Designing a minibinder against Helicobacter RimM

The starting design is a 93-residue minibinder modelled against the ribosome maturation factor RimM from Helicobacter.

Target sequence: MRYNIPKNWVSVAKIGRSVGLKGELLLHLMSDFPESIQKNEVYYTQKGEELQVETYNIKRALVKFVGVDTQNDAKKLTNCILYSTQNKTKETCKLEEGEFFWFELIGARVIEESKVLGVVEDIERMGSSDFLKVGTSKELQALKMPKFFMIPFLERFIIEVLEKEGLKEIHTRFCKDILENS

Starting design: VSAAERGRRRRRERRELPYLGRIKLTPSVPKSEYDALMKILRRMIAKYRSGEIKDPDERDLMLGVILAIIEELRQIADPEQLKIVDELEALLN

The binder's first helix sets arginines against the target's Asp122 and Glu124. A short binder strand, Gly21 to Lys24, pairs with the target's strand at Phe100 and Trp102, flanked by Leu20 and Leu25 in largely hydrophobic patches. Later binder loops rest on the target's Phe131, Phe148, Met150 and their neighbours. All structures and binding effects described here come from computation, and none has been measured.

Round 1. The swap L25F is predicted to weaken binding. In the starting design, Leu25 sits just past the binder's strand, hydrogen-bonding backbone to backbone with the target's Gly98 and nestling among its Phe153, Leu154, Glu155 and Ile158. The phenylalanine variant cannot be placed reliably, so a poor fit for the rigid ring is only a guess. The starting design remains the running best.

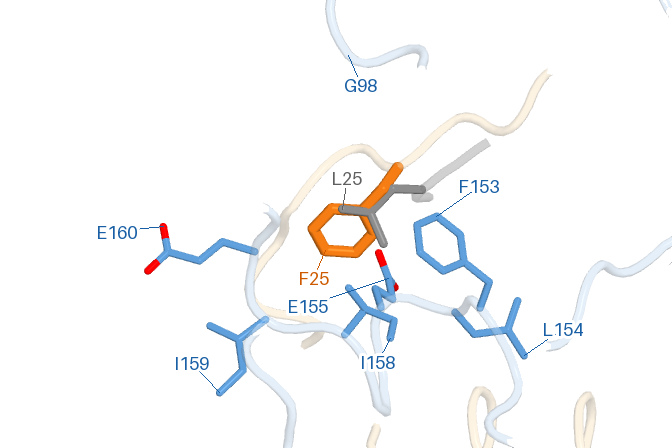
L25F near the target's Gly98, Phe153, Leu154 and Ile158, with the old side chain gray, the new one orange and target residues blue. Each close-up shows one of several predicted models, with close polar atoms joined by dashes; the text counts only contacts that most of the models share.

Round 2. With R14Y, in the binder's first helix, the modelled interaction is about as strong as before. Arg14 lies against the target's Trp102, forms a salt bridge with its Asp122 and hydrogen-bonds to its Ile123 backbone. Tyrosine leans on the target's Lys14 and Met30 instead. The binder's Arg11 takes over the bridge to Asp122, which may offset the loss. The swap is not kept.

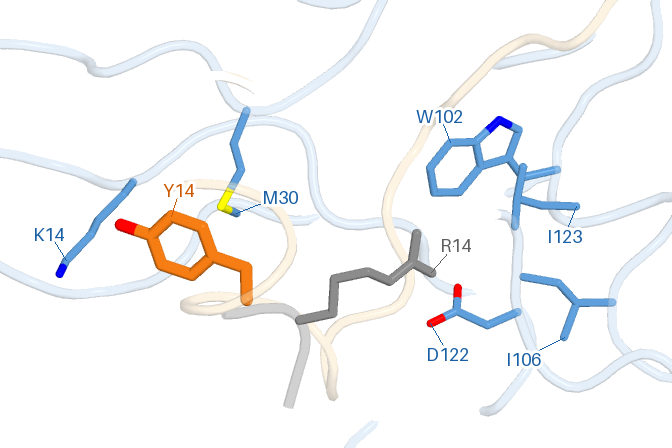
R14Y with the target's Lys14, Met30, Trp102, Asp122 and Ile123.

Round 3. E72R, a charge reversal in a binder loop, is expected to leave affinity roughly unchanged. Glu72 rests on the target's Leu154, whereas arginine finds no lasting partner. The pose shifts, parting the binder's Leu61 and Val65 from the target's Phe148, Met150 and Phe131. The contacts do not explain why this costs so little, and the starting design stays.

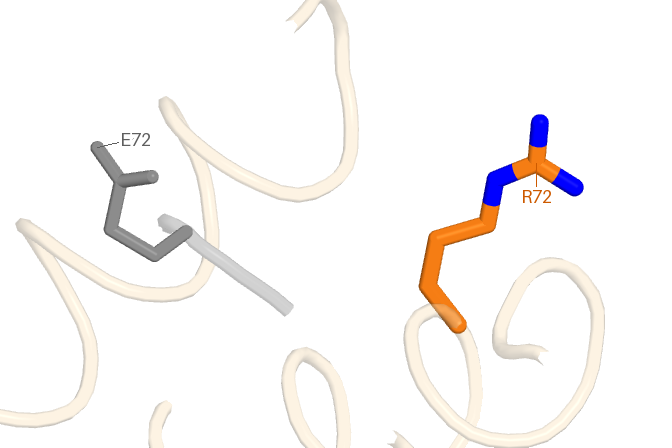
E72R, with the old binder laid onto the new pose and no target residue near enough to draw.

Round 4. L17Q is predicted to stabilize the complex. Both side chains, at the end of the binder's first helix, lie against the target's Ile81, and the binder's Arg12 gains a salt bridge with the target's Glu124. Glutamine may preserve the packing while offering a polar tip to water, though the contacts leave the cause uncertain. This design becomes the running best.

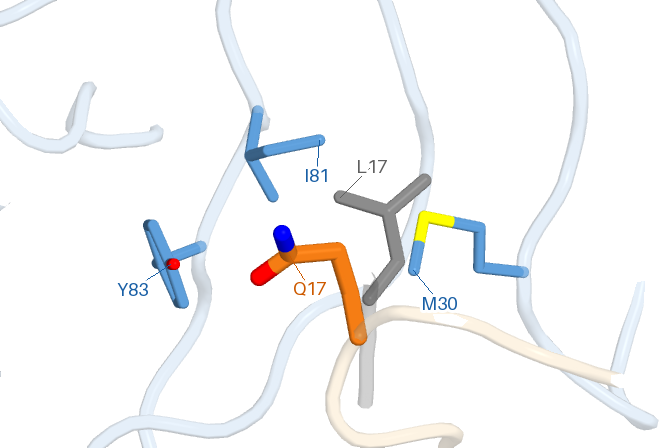
L17Q beside the target's Met30, Ile81 and Tyr83.

Round 5. The modelled interaction gets stronger with P18G, in the loop leaving that helix. The backbone of Pro18 hydrogen-bonds to the target's Ser11, while glycine only grazes the target's Ser11 and Met30. The binder's Gln17 now bonds to Ser11 through its own backbone, and Arg14 settles on the target's Trp102, although the Arg12 salt bridge goes and the binder's Arg15 nears the like-charged target Lys133. Glycine's flexibility plausibly lets its neighbours seat better. The running best now carries L17Q and P18G.

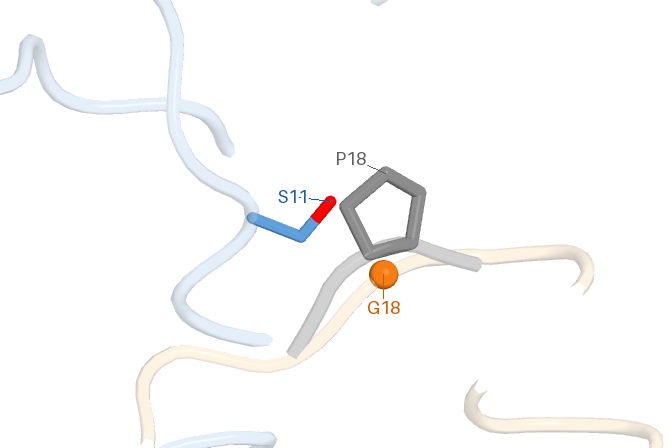
P18G next to the target's Ser11.

Round 6. The I76L variant is expected to be a weaker binder. In this binder loop position, isoleucine and leucine both lie against the target's Arg156, so the contacts offer no explanation. Isoleucine's branching close to the backbone may suit the local shape better. Ile76 stays.

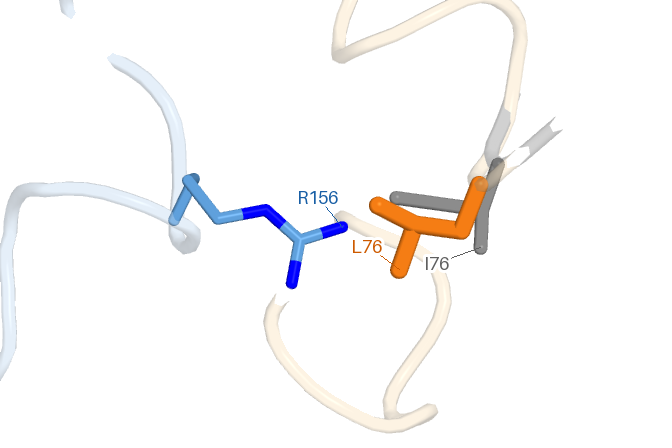
I76L against the target's Arg156.

Round 7. E72I makes no appreciable difference to predicted binding. In the running best, Glu72 touches the target's Leu154 and also forms a salt bridge with its Arg156. Isoleucine trades these for hydrophobic contact with the target's Phe131 and Pro152, while the binder's first helix loses contacts with the target's Trp102 and Glu124. Taken with round 3, this suggests that position 72 tolerates very different chemistry. The running best is unchanged.

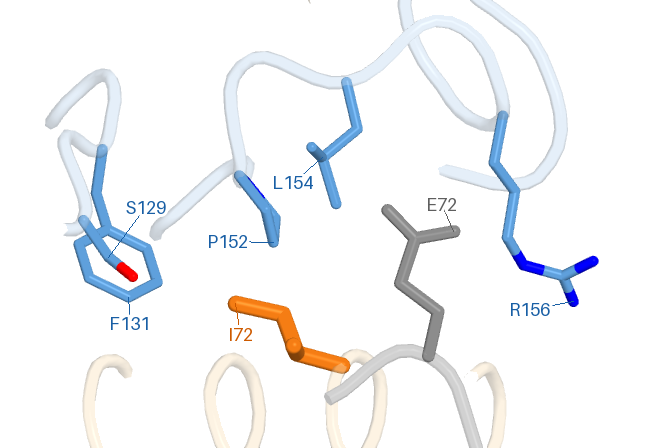
E72I with the target's Phe131, Pro152, Leu154 and Arg156.

Round 8. K24N, on the binder's strand, is expected to reduce affinity. Lys24 forms a salt bridge with the target's Glu96 and lies along its Glu99. Asparagine keeps the Glu99 contact but loses the bridge, and the binder's Leu61 comes off the target's Phe148. This acidic stretch of the target probably favors a long, positive side chain, and Lys24 is retained.

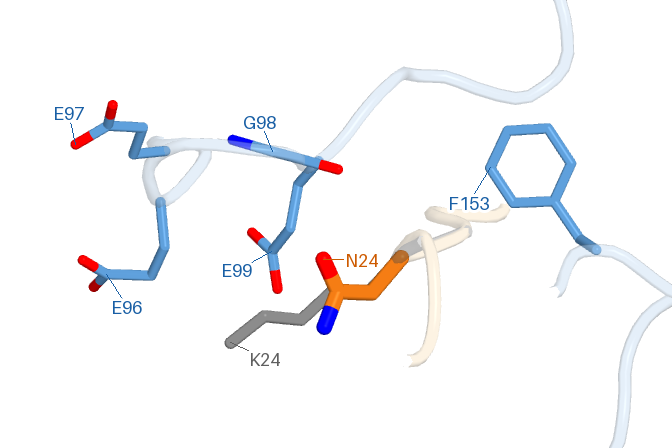
K24N facing the target's Glu96, Glu97 and Glu99.

Round 9. Reversing a charge in a binder loop with E33R is predicted to destabilize the complex. Glu33 pairs with the target's Arg156 and rests on its Phe174. Arginine has neither contact and merely brushes the target's Ser128 and Ser129, while the binder's Thr26 loses its hold on the target's Phe153 and Leu154. Repulsion from Arg156 is a likely cause. The swap is dropped.

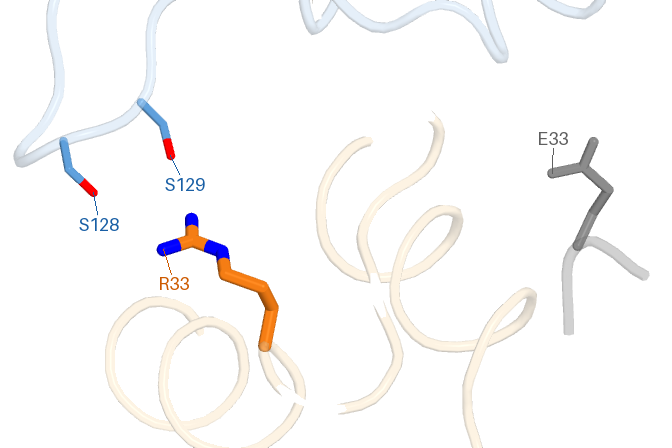
E33R near the target's Ser128 and Ser129, with the old binder laid onto the new pose.

Round 10. E33D is predicted to strengthen binding greatly. Aspartate keeps glutamate's salt bridge with the target's Arg156 and its contact with Phe174, and it also pairs with the target's Arg173. The shorter side chain seems to hold its negative charge where both arginines can reach it, which also fits the result for a positive charge in round 9. E33D joins L17Q and P18G in the running best.

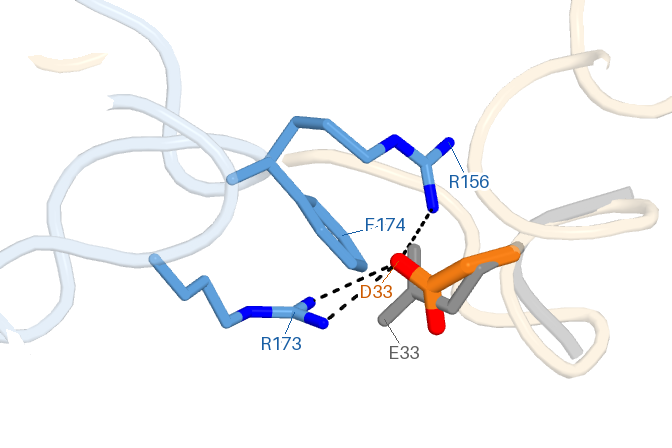
E33D with the target's Arg156, Arg173 and Phe174.

Round 11. With I76D, the modelled interaction gets much weaker. Aspartate replaces isoleucine's packing on the target's Arg156 with a salt bridge, but the binder's Val29 loses its backbone hydrogen bond to that arginine, and Gln17 leaves the target's Ile81. New contacts from the binder's Leu37 and Ile40 do not make up for it. Since leucine also fares worse, the position may need isoleucine's shape as well as its nonpolar character. Ile76 is kept.

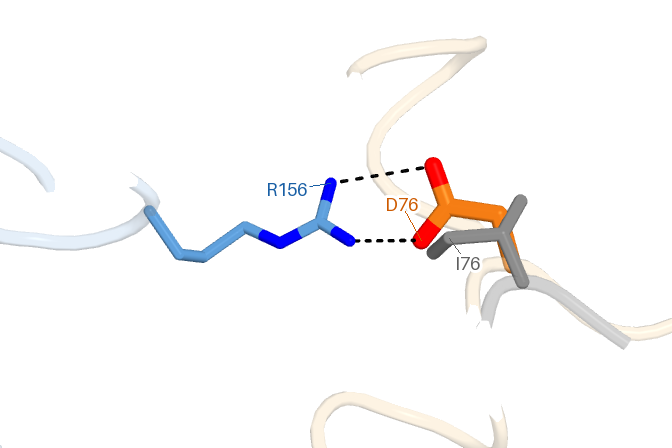
I76D against the target's Arg156.

Round 12. L25F, now made on the current running best, is expected to reduce affinity. This time the ring can be placed: it keeps the backbone bond to the target's Gly98 and the contacts with its Phe153, Glu155 and Ile158, but packs against Gly98 in place of Leu154. In line with round 1, the pocket appears to fit leucine better than a larger, flat side chain. Leu25 stays.

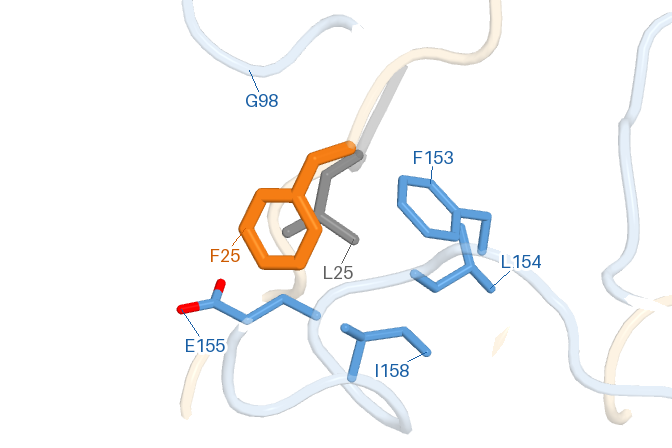
L25F among the target's Gly98, Phe153, Leu154, Glu155 and Ile158.

Round 13. The A36V variant is expected to bind about as well as the running best. Ala36, in a binder loop, hardly reaches the target's Phe174, and the larger valine makes fuller contact with it. The binder's Ile69 meanwhile comes away from the target's Ile178, so one hydrophobic contact may simply replace another. The swap is not carried forward.

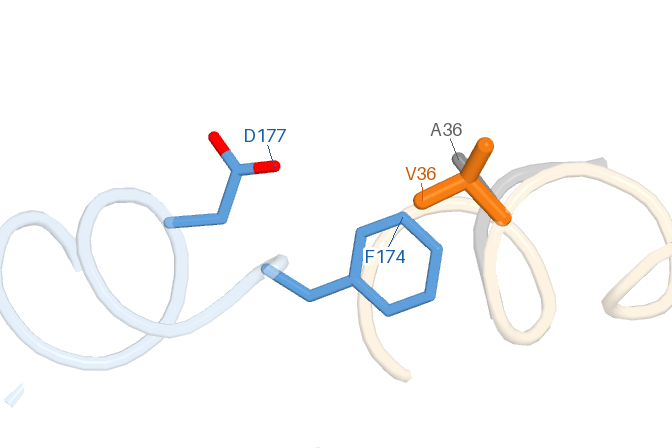
A36V near the target's Phe174 and Asp177.

Round 14. L20K, just before the binder's strand, is predicted to weaken binding. Leu20 sits among the target's Val10, Val12, Ser31, Phe33, Thr89 and Phe103. Lysine retains much of this and hydrogen-bonds to the target's Ser36 and Thr89, but loses the Phe103 contact and the backbone bond to the target's Met30. Those polar bonds probably cannot repay the cost of putting a charge in a largely hydrophobic pocket. Leu20 remains.

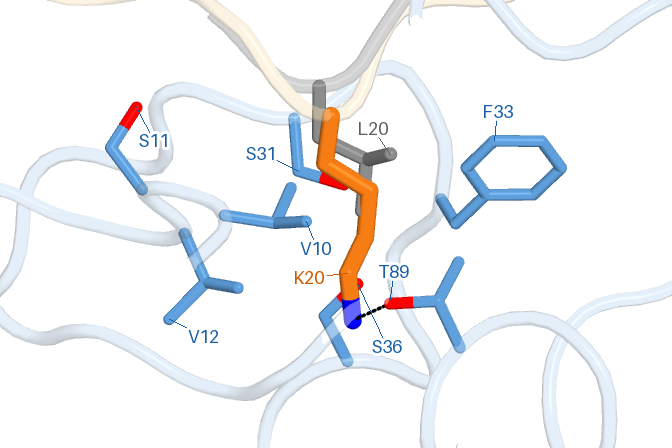
L20K among the target's Val10, Val12, Phe33, Ser36 and Thr89.

Round 15. S28D is predicted to destabilize the complex severely. Ser28, in the loop after the binder's strand, packs and hydrogen-bonds against the target's Glu155 and Arg156. Aspartate still bonds to the Arg156 backbone, but the bond to Glu155 and the packing on Arg156 are gone, as is the bond from the binder's Val29 to Arg156. A bulkier, negative group beside Glu155 likely upsets this close fit. The running best keeps Ser28.

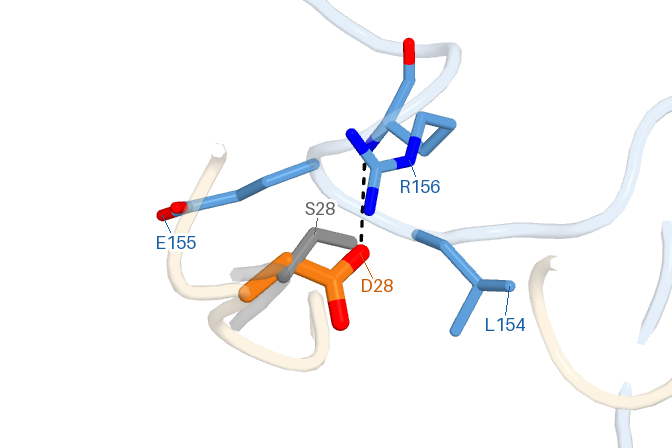
S28D beside the target's Leu154, Glu155 and Arg156.

Round 16. The modelled interaction gets weaker with L25G. Glycine gives up leucine's packing and its backbone bond to the target's Gly98, barely skimming Gly98 and the target's Phe153. The binder's Ser28 also loses its backbone bond to the target's Glu155. With both phenylalanine and glycine faring worse, the pocket seems to call for a side chain of leucine's size and shape. The swap is discarded.

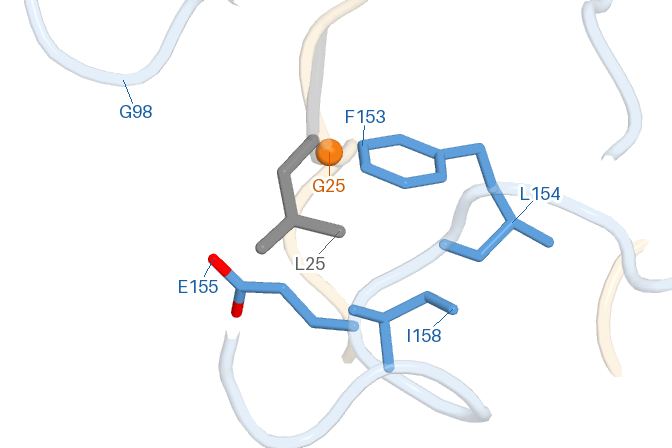
L25G with the target's Gly98, Phe153, Leu154, Glu155 and Ile158.

The best design overall is the one from round 10, carrying L17Q, P18G and E33D. It is expected to be a much stronger binder than the starting design, and its interface is modelled with confidence.

Final design: VSAAERGRRRRRERREQGYLGRIKLTPSVPKSDYDALMKILRRMIAKYRSGEIKDPDERDLMLGVILAIIEELRQIADPEQLKIVDELEALLN

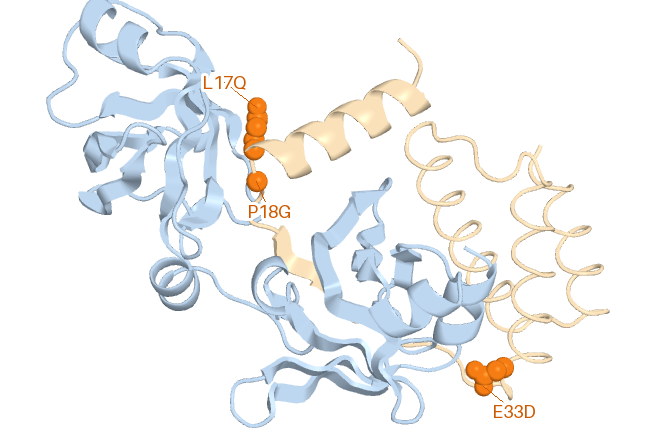
The final complex, with the target pale blue, the binder pale orange and the side chains that differ from the start as orange spheres.

For this target, the predictions favor a short binder strand paired with the target's Phe100 and Trp102, anchored by a leucine at each end: Leu20 near the target's Phe33 and Phe103, and Leu25 near its Phe153 and Ile158. Leading into the strand, they prefer glutamine at binder position 17 and glycine at 18. On the strand, they favor a long, positive side chain at 24, facing the target's Glu96.

Around the target's Arg156, the predictions favor a small serine at binder position 28, isoleucine at 76 and, above all, aspartate at 33, where it also reaches the target's Arg173. Binder positions 14, 36 and 72 accept the swaps tried with little predicted change. The things to avoid are a charge at 20, a ring or a missing side chain at 25, a short neutral residue at 24, a positive charge at 33, leucine at 76, and aspartate at 28 or 76, even where it forms a salt bridge.